Interviewer: What is the starting design, and how does it sit on its target, the bacterial large ribosomal subunit protein bL21?

The target sequence is: MYAIVKAGSTQQKVAVGDVIEIDQIATGVGESVTLPVVLVVDGENVSSTGLDKASVTAEVLGGTKGPKIIIQKYKNKTGYKKRQGHRQKYTQVKVTAINA

The starting minibinder, 93 residues long, is: GPFVEPEDVMKELDELAKLAKKLKGKNRKKYLKNINALKGFMEDQNKRIEAARDDPKEHLKLERMMTDEWKALAPTRRKILRAIKRALKEEHQ

Backbone model:
């Protein structure tokens, strides 16, 4: 049994016990979050509608950071270049239940 | 290319539905429901891709995501196909 969940602007396939990364959230370590469901697959059975009451429950494990990237910005008509360091922040969660 | 085409996705699901329509009663209803759920999901991905046409980075991301989702569904599509064929053989008895 697996689900496809919404996590910010992405969708991810999950099963119970999976550890996944989602866009950073404020929920603290050890606390639960719920993720909206867009598909549930259980053997031959597929559901893609009527999932507004379905959810995936996950436990927050901690924060992580993506690779450091350099953002280069240009200003009009001045030739000014600005470089910024950036690392996308993620929250690591463990899937504890698929409630379909 | 490296991405699935929406037309090929829908053609495959339509062929699966044609086979399921040869079933009767509860079996027909069951497998058409499952195939229609797959069609609905893939149609929603196509709509998201179309809505992102003016954002090249988002468009590419969504195309990759739809392709990966389609590939991940291959075992399920095979199970459904095998189950339909099995049910057709049983109904022939």
């Amino acid at each position: 049994m697996y689900a496809i969940v919404k996590a910010g602007s992405t969708q991810q396939k999950v099963a119970v016990g999976d550890v996944i990364e989602i866009d950073q959230i404020a929920t603290g370590v050890g606390e639960s979050v719920t993720l909206p469901v867009v598909l549930v697959v259980d053997g031959e059975n597929v559901s893609s509608t009527g999932l507004d009451k379905a959810s995936v429950t996950a436990e927050v494990l901690g924060g992580t950071k993506g690779p450091k990237i350099i953002i280069q910005k240009y200003k009009n008509k001045t030739g000014y270049k600005k470089r910024q360091g950036h690392r996308q922040k993620y929250t690591q969660v463990k899937v504890t239940a698929i409630n379909a | 290319g490296p991405f699935v085409e929406p037309e090929d996705v829908m053609k495959e699901l339509d062929e699966l539905a044609k086979l399921a329509k040869k079933l009767k009663g509860k079996n027909r209803k069951k497998y058409l429901k499952n195939i229609n759920a797959l069609k609905g999901f893939m149609e929603d991905q196509n709509k998201r891709i179309e809505a992102a046409r003016d954002d090249p980075k988002e468009h590419l991301k969504l195309e990759r995501m739809m392709t990966d989702e389609w590939k991940a569904l291959a075992p399920t599509r095979r199970k459904i196909l095998r189950a339909i064929k099995r049910a057709l053989k049983e109904e022939h008895q």

Designer: All structures and binding outcomes here are computed, not measured. The binder lays its second and third helices against the target's strands and adjoining loops. From helix 2, K30 and Y31 engage target E44, N34 hydrogen-bonds to the target backbone, and A37, L38 and F41 cover a surface including target V46, I4 and L39. Helix 3 contributes K61, M65, T76 and I80. Each round mutates the best design so far, the incumbent.

Interviewer: Round 1 combines F41→S, K61→T and R86→K. F41 rests on target I4 and L39, K61 hydrogen-bonds to target S9, and R86 grazes target E44. What happens?

Designer: Predicted binding is far weaker, and no reliable bound arrangement emerges. Serine probably leaves the hydrophobic patch uncovered, though any of the three mutations could contribute.

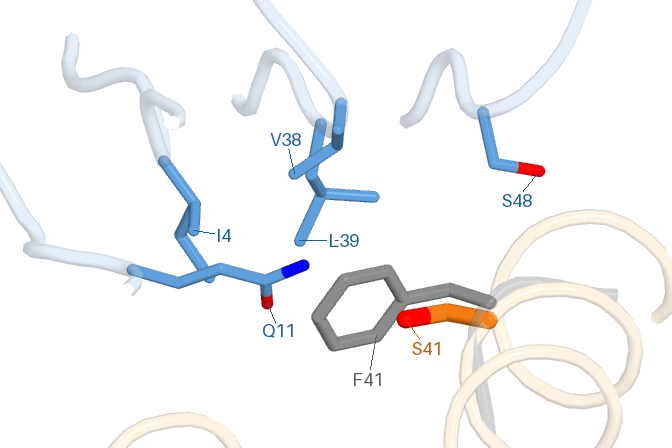
F41→S overlaid on the incumbent's pose, with the old side chain gray, the new one orange, and target I4, Q11, V38, L39 and S48 blue. Here and below, any dashes link polar atoms that lie close in one sampled model; the text goes by what most predictions agree on, which may be fewer bonds.

Interviewer: Round 2 makes L38→K, G40→A and E69→F. L38 lies against target V46, G40 skims target S48, and E69 lightly touches target I4 and Q11. How does it fare?

Designer: It greatly underperforms in silico, with no dependable placement on the target. Putting a charged lysine against a valine is one plausible cause.

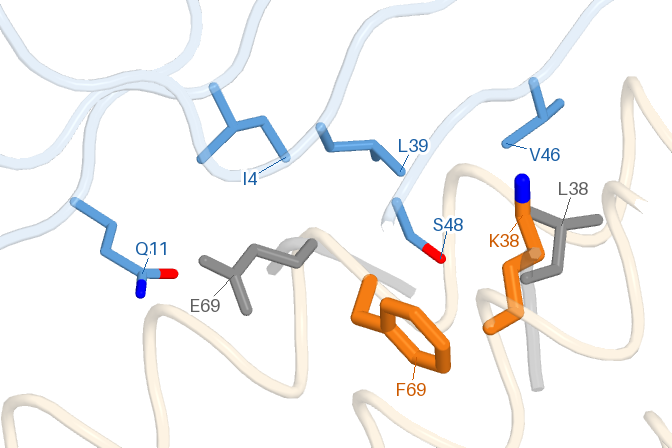
L38→K and E69→F overlaid on the incumbent's pose, near target I4, Q11 and V46.

Interviewer: Round 3 is A83→T, on helix 3, where alanine just reaches target E44. What is the result?

Designer: Predicted affinity is about the same. The threonine hydrogen-bonds to target E44, but may only be replacing bonds to water. The starting design stays.

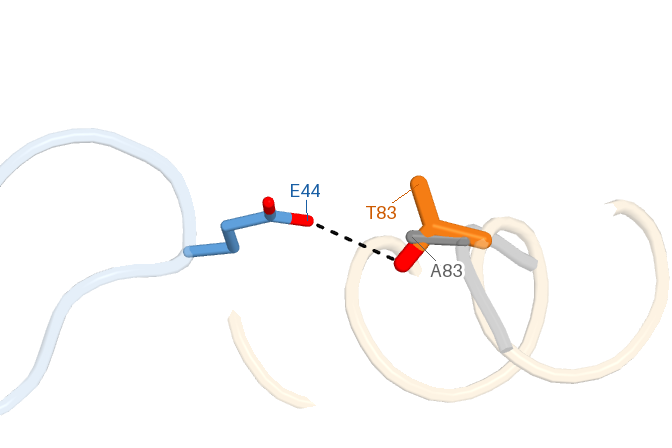
A83→T beside target E44.

Interviewer: In round 4, I80→V shortens a helix 3 side chain that presses against target E44. What follows?

Designer: Predicted affinity decreases sharply. Valine hardly reaches that glutamate, although binder F41 gains contact with target V38 and binder E69 bonds to target Q11. Isoleucine's extra carbon seems important for supporting this target loop.

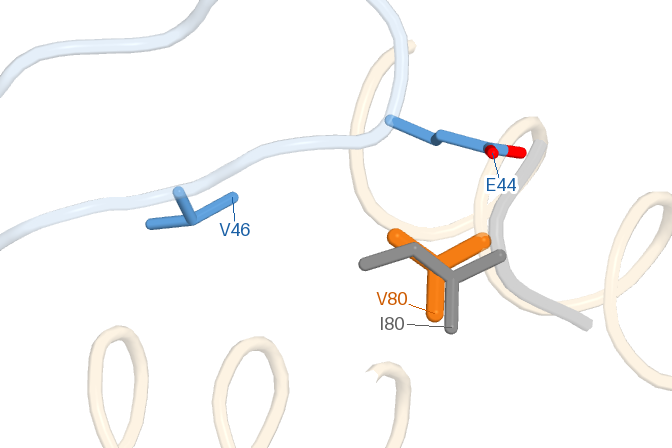
I80→V near target E44 and V46.

Interviewer: Round 5 brings Y31→A, F41→V and T76→V. Y31 leans on and hydrogen-bonds to target E44, F41 covers target I4 and L39, and T76 meets target V41. What do the predictions say?

Designer: The set is predicted to weaken binding greatly, and the complex is too uncertain to read contacts from. Losing two aromatic rings could explain it, but the individual effects are not separated.

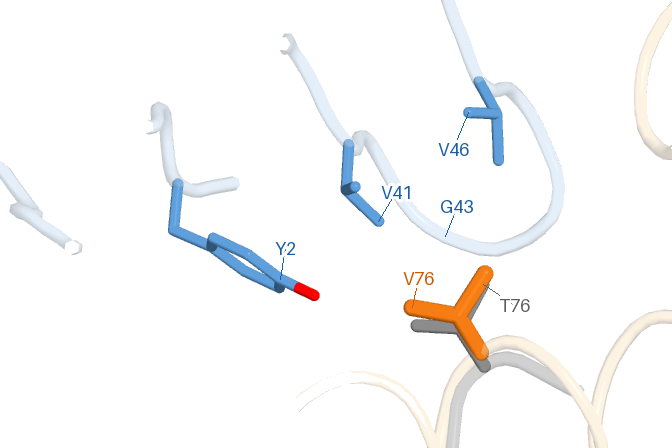
T76→V overlaid on the incumbent's pose, near target Y2, V41, G43 and V46.

Interviewer: Round 6 tries N34→V, R48→Y and A72→Q. N34 bonds to the backbone of target E44 and V46 and touches target N45. R48 brushes target S9 and Q11, and A72 brushes target Y2 and K13. How does it compare?

Designer: Predicted affinity is much lower, without a trustworthy binding mode. A valine side chain cannot make asparagine's hydrogen bonds, which may be part of the reason.

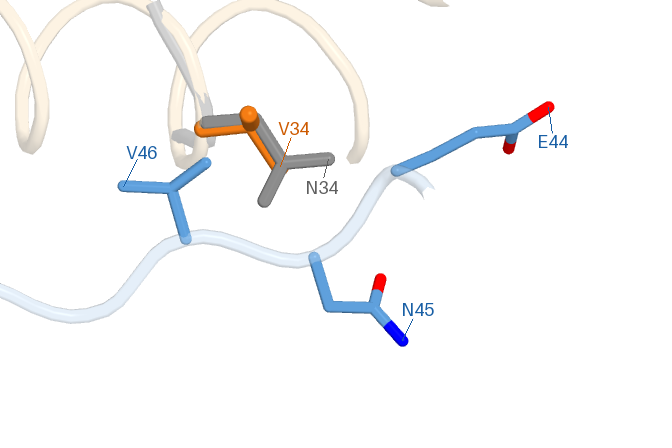
N34→V overlaid on the incumbent's pose, beside target E44, N45 and V46.

Interviewer: Round 7 takes T76→V alone, where helix 3 sits against target V41. What does it do?

Designer: It outperforms the starting design in silico and becomes the incumbent. Binder V76 contacts target V41 and E44, and binder F41 now also reaches target V38. Swapping a hydroxyl for a methyl keeps the branched shape and probably suits the nonpolar neighbour better. It also suggests that round 5's loss comes from the other mutations.

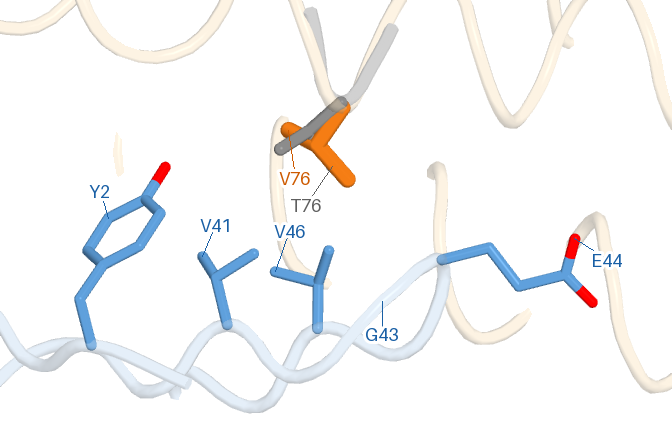
T76→V among target Y2, V41, G43, E44 and V46.

Interviewer: Round 8 adds K30→R, Y31→H and N34→T on helix 2. All three original residues hold target E44, K30 by a salt bridge and the others by hydrogen bonds. What is the outcome?

Designer: Predicted binding is much weaker. R30 keeps the salt bridge, but H31 scarcely touches target E44, and binder V76 loses its packing there. T34 still bonds to the target backbone at E44, but no longer at V46. The salt bridge alone appears insufficient, and the shorter side chains may miss the required geometry.

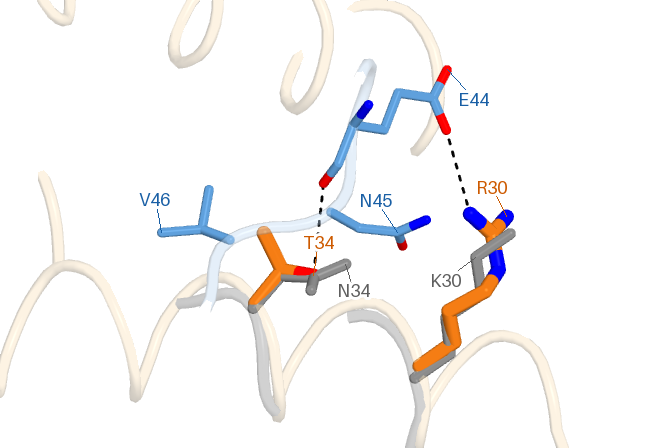
N34→T and K30→R near target E44, N45 and V46.

Interviewer: Round 9 is A87→L, at a helix 3 position with no lasting target contact. Does it matter?

Designer: Predicted affinity is essentially unchanged, so the mutation is not kept. Leucine finds no steady partner either, presumably because it lies too far away.

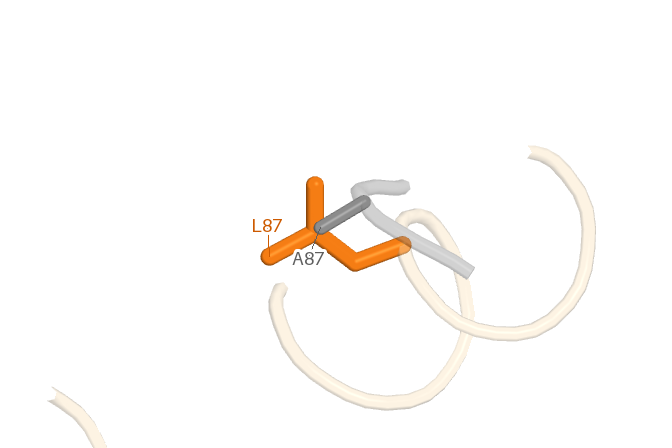
A87→L, with no target residue close enough to draw.

Interviewer: Round 10 combines L38→Y, F41→W and L73→S. L38 touches target V46, F41 spans target I4, V38 and L39, and L73 also meets target L39. What comes of it?

Designer: The variant underperforms in silico by a wide margin and has no convincing docked position. The larger rings may crowd the interface while serine removes hydrophobic support.

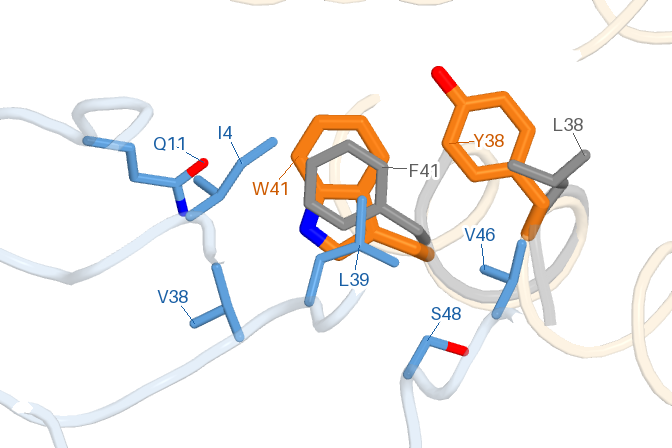
F41→W and L38→Y overlaid on the incumbent's pose, near target I4, V38, L39 and V46.

Interviewer: Round 11 makes K79→L on helix 3, where lysine grazes target G43 and E44. What changes?

Designer: Predicted binding stays about level, and the incumbent remains. Leucine settles against target E44, but extra contact at this edge apparently adds little.

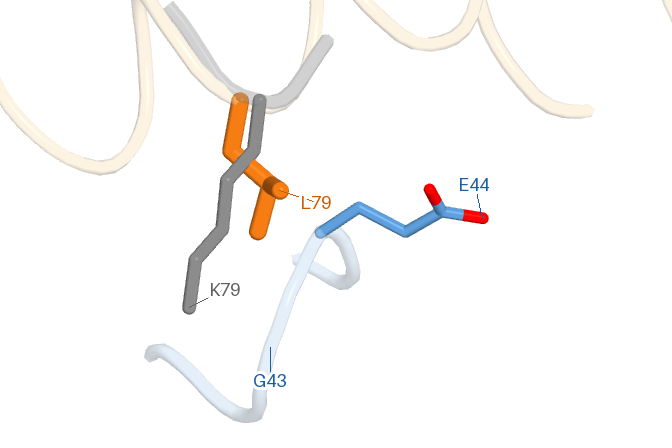
K79→L beside target G43 and E44.

Interviewer: Round 12 has L38→I, F41→R and V76→E. On the target, L38 covers V46, F41 covers I4, V38 and L39, and V76 covers V41 and E44. How does this set do?

Designer: Predicted affinity decreases steeply, and the binder cannot be placed with confidence. Two charges would face largely nonpolar surfaces, and the new glutamate might also repel target E44.

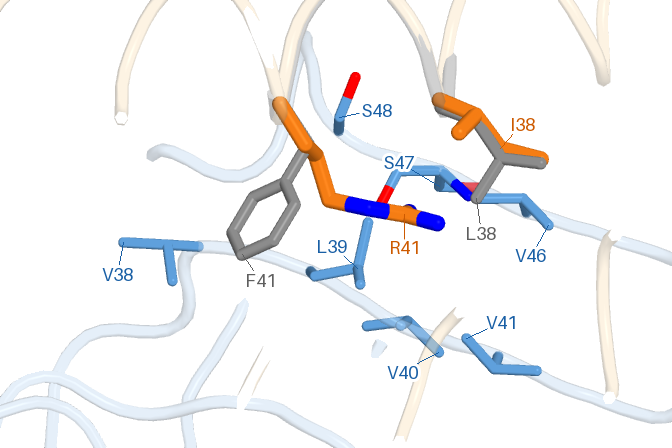
F41→R and L38→I overlaid on the incumbent's pose, near target V38, L39, V41 and V46.

Interviewer: Round 13 introduces D14→N on helix 1, E43→A on helix 2 and E69→L on helix 3. The first two positions have no steady target contact, while E69 skims target I4 and Q11. What is predicted?

Designer: The set is predicted to strengthen binding, and all three mutations join the incumbent. L69 nestles against target I4, Q11 and Q12. Binder Q45 gains a hydrogen bond to target Q11, and binder A72 now rests on target K13. Replacing a charge beside an isoleucine is a plausible explanation, but leucine's share is not isolated.

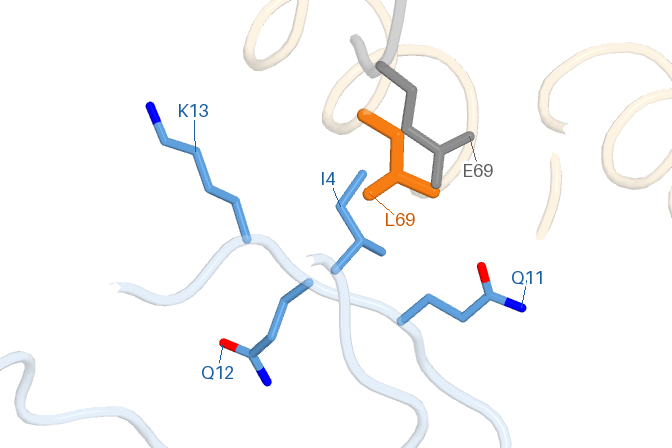
E69→L among target I4, Q11, Q12 and K13.

Interviewer: Round 14 tries N34→S, L73→M and K79→Y. N34 bonds to the target backbone and touches target N45, L73 lies on target I4 and L39, and K79 brushes target G43 and E44. Where does that leave the design?

Designer: Predicted affinity is lower. S34 keeps the backbone bonds but lies against target V46 instead of N45, and Y79 contacts target E44. M73 only grazes the target, and binder A72 loses its contact with target K13. Looser packing along helix 3 may account for the decline.

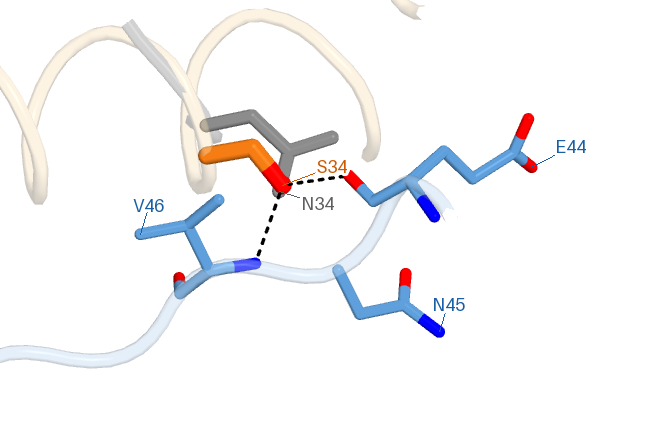
N34→S beside target E44, N45 and V46.

Interviewer: Round 15 is K11→R on helix 1, where lysine has no regular contact with the target. Any effect?

Designer: It roughly matches the incumbent in silico and is not carried forward. Arginine keeps the charge and also stays off the target. Binder L69 loses contact with target Q12, apparently at little cost.

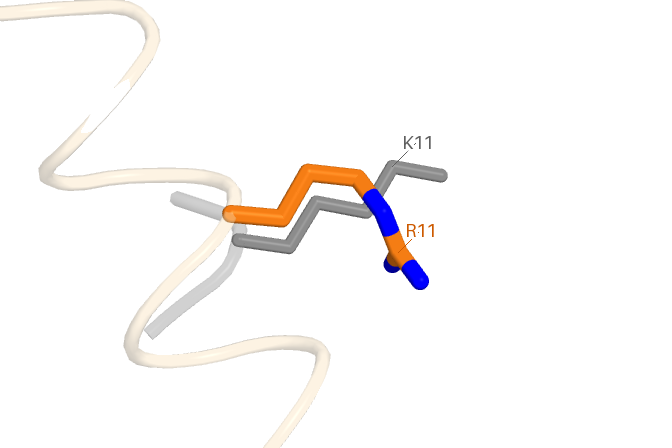
K11→R, with no target residue within drawing range.

Interviewer: Round 16 joins R53→K and D54→G, in a binder loop without steady target contacts, to A83→T, where alanine skims target E44. What happens together?

Designer: Predicted affinity hardly moves, so the incumbent stands. The loop residues still find no partner, and T83 again hydrogen-bonds to target E44, consistent with that bond being worth little.

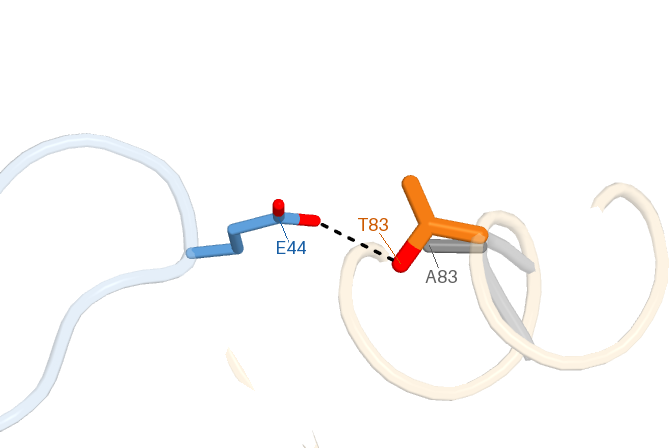
A83→T next to target E44.

Interviewer: Round 17 makes F41→L alone, replacing the ring over target I4, V38 and L39. How does leucine compare?

Designer: Predicted binding is weaker. L41 retains target I4 and L39 but misses V38. Binder A37 loses its contacts with target S47 and S48, and binder L69 loses target Q11. New contacts from binder K57, E58 and K61 to target H86, S9 and D23, respectively, do not compensate. The smaller side chain may let the binder shift.

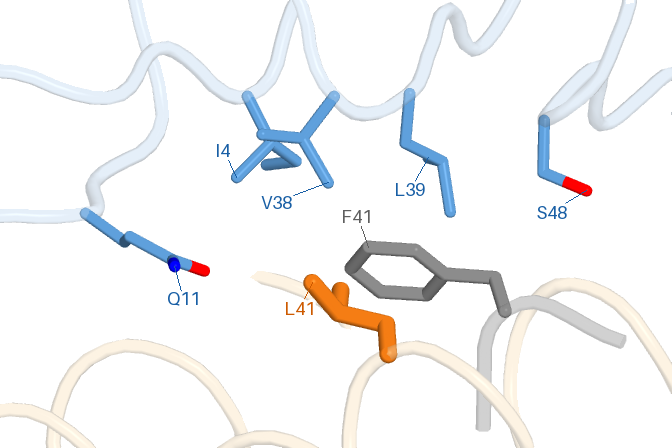
F41→L near target I4, Q11, V38, L39 and S48.

Interviewer: Round 18 is A37→L on helix 2. Alanine sits against target V46 and S47, with a backbone hydrogen bond to target S48. What results?

Designer: Predicted affinity is far lower. Leucine still touches target V46 and S47, but the hydrogen bond disappears. Binder N34 loses its packing on target N45, and binder L73 on target L39, although binder A72 gains a backbone bond to target Y2. The added bulk probably props the helix away from the strand.

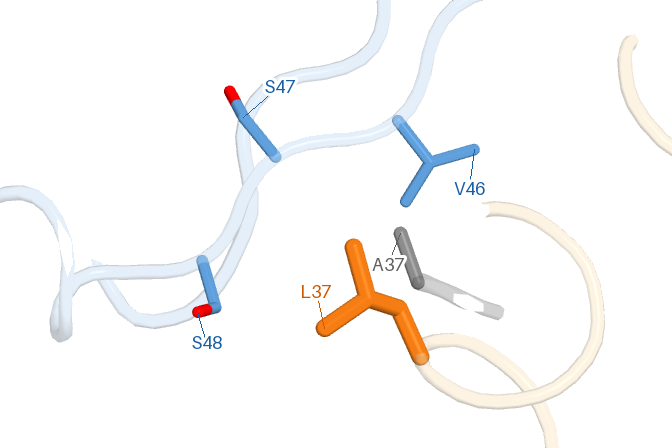
A37→L beside target V46, S47 and S48.

Interviewer: Which design is best overall?

Designer: The incumbent from round 13, carrying D14→N, E43→A, E69→L and T76→V. Its predicted binding is far stronger than the starting design's, and its interface is modelled with confidence.

Its sequence is: GPFVEPEDVMKELNELAKLAKKLKGKNRKKYLKNINALKGFMADQNKRIEAARDDPKEHLKLERMMTDLWKALAPVRRKILRAIKRALKEEHQ

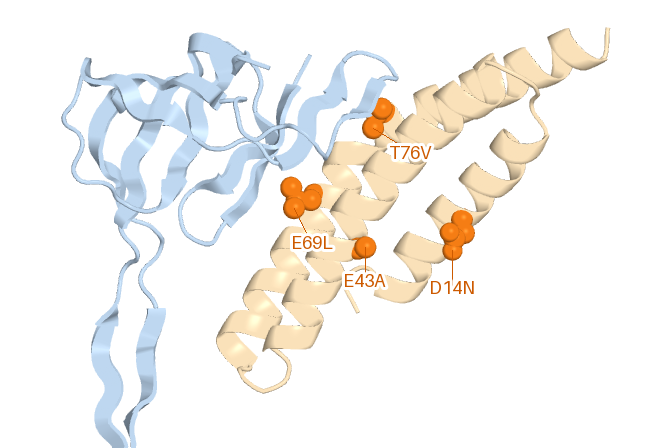
The whole final complex, with the target pale blue, the binder pale orange, and side chains that differ from the start as orange spheres.

Interviewer: What does this target want from a binder?

Designer: The predictions favor a closely fitted hydrophobic face over target I4, V38, L39, V41 and V46. Single mutations support phenylalanine over leucine at binder position 41, valine over threonine at 76, and a small alanine at 37. Leucines at 38, 69 and 73 complete that face, though their evidence comes from combined mutations.

Around target E44, the predictions favor isoleucine's reach at binder position 80 and, as a group, the K30 salt bridge, the Y31 ring and hydroxyl, and N34's bonds to the target backbone. At the other end, binder Q45, R48 and K61 hydrogen-bond to target Q11 or S9 and M65 covers target T10 and Q11, but none is tested alone.

They argue against bulk at binder position 37, shortening at 41 or 80, and combinations that put charges, serines or oversized rings into the hydrophobic face. Extra edge contacts from positions 79 and 83 leave predicted affinity about where it is.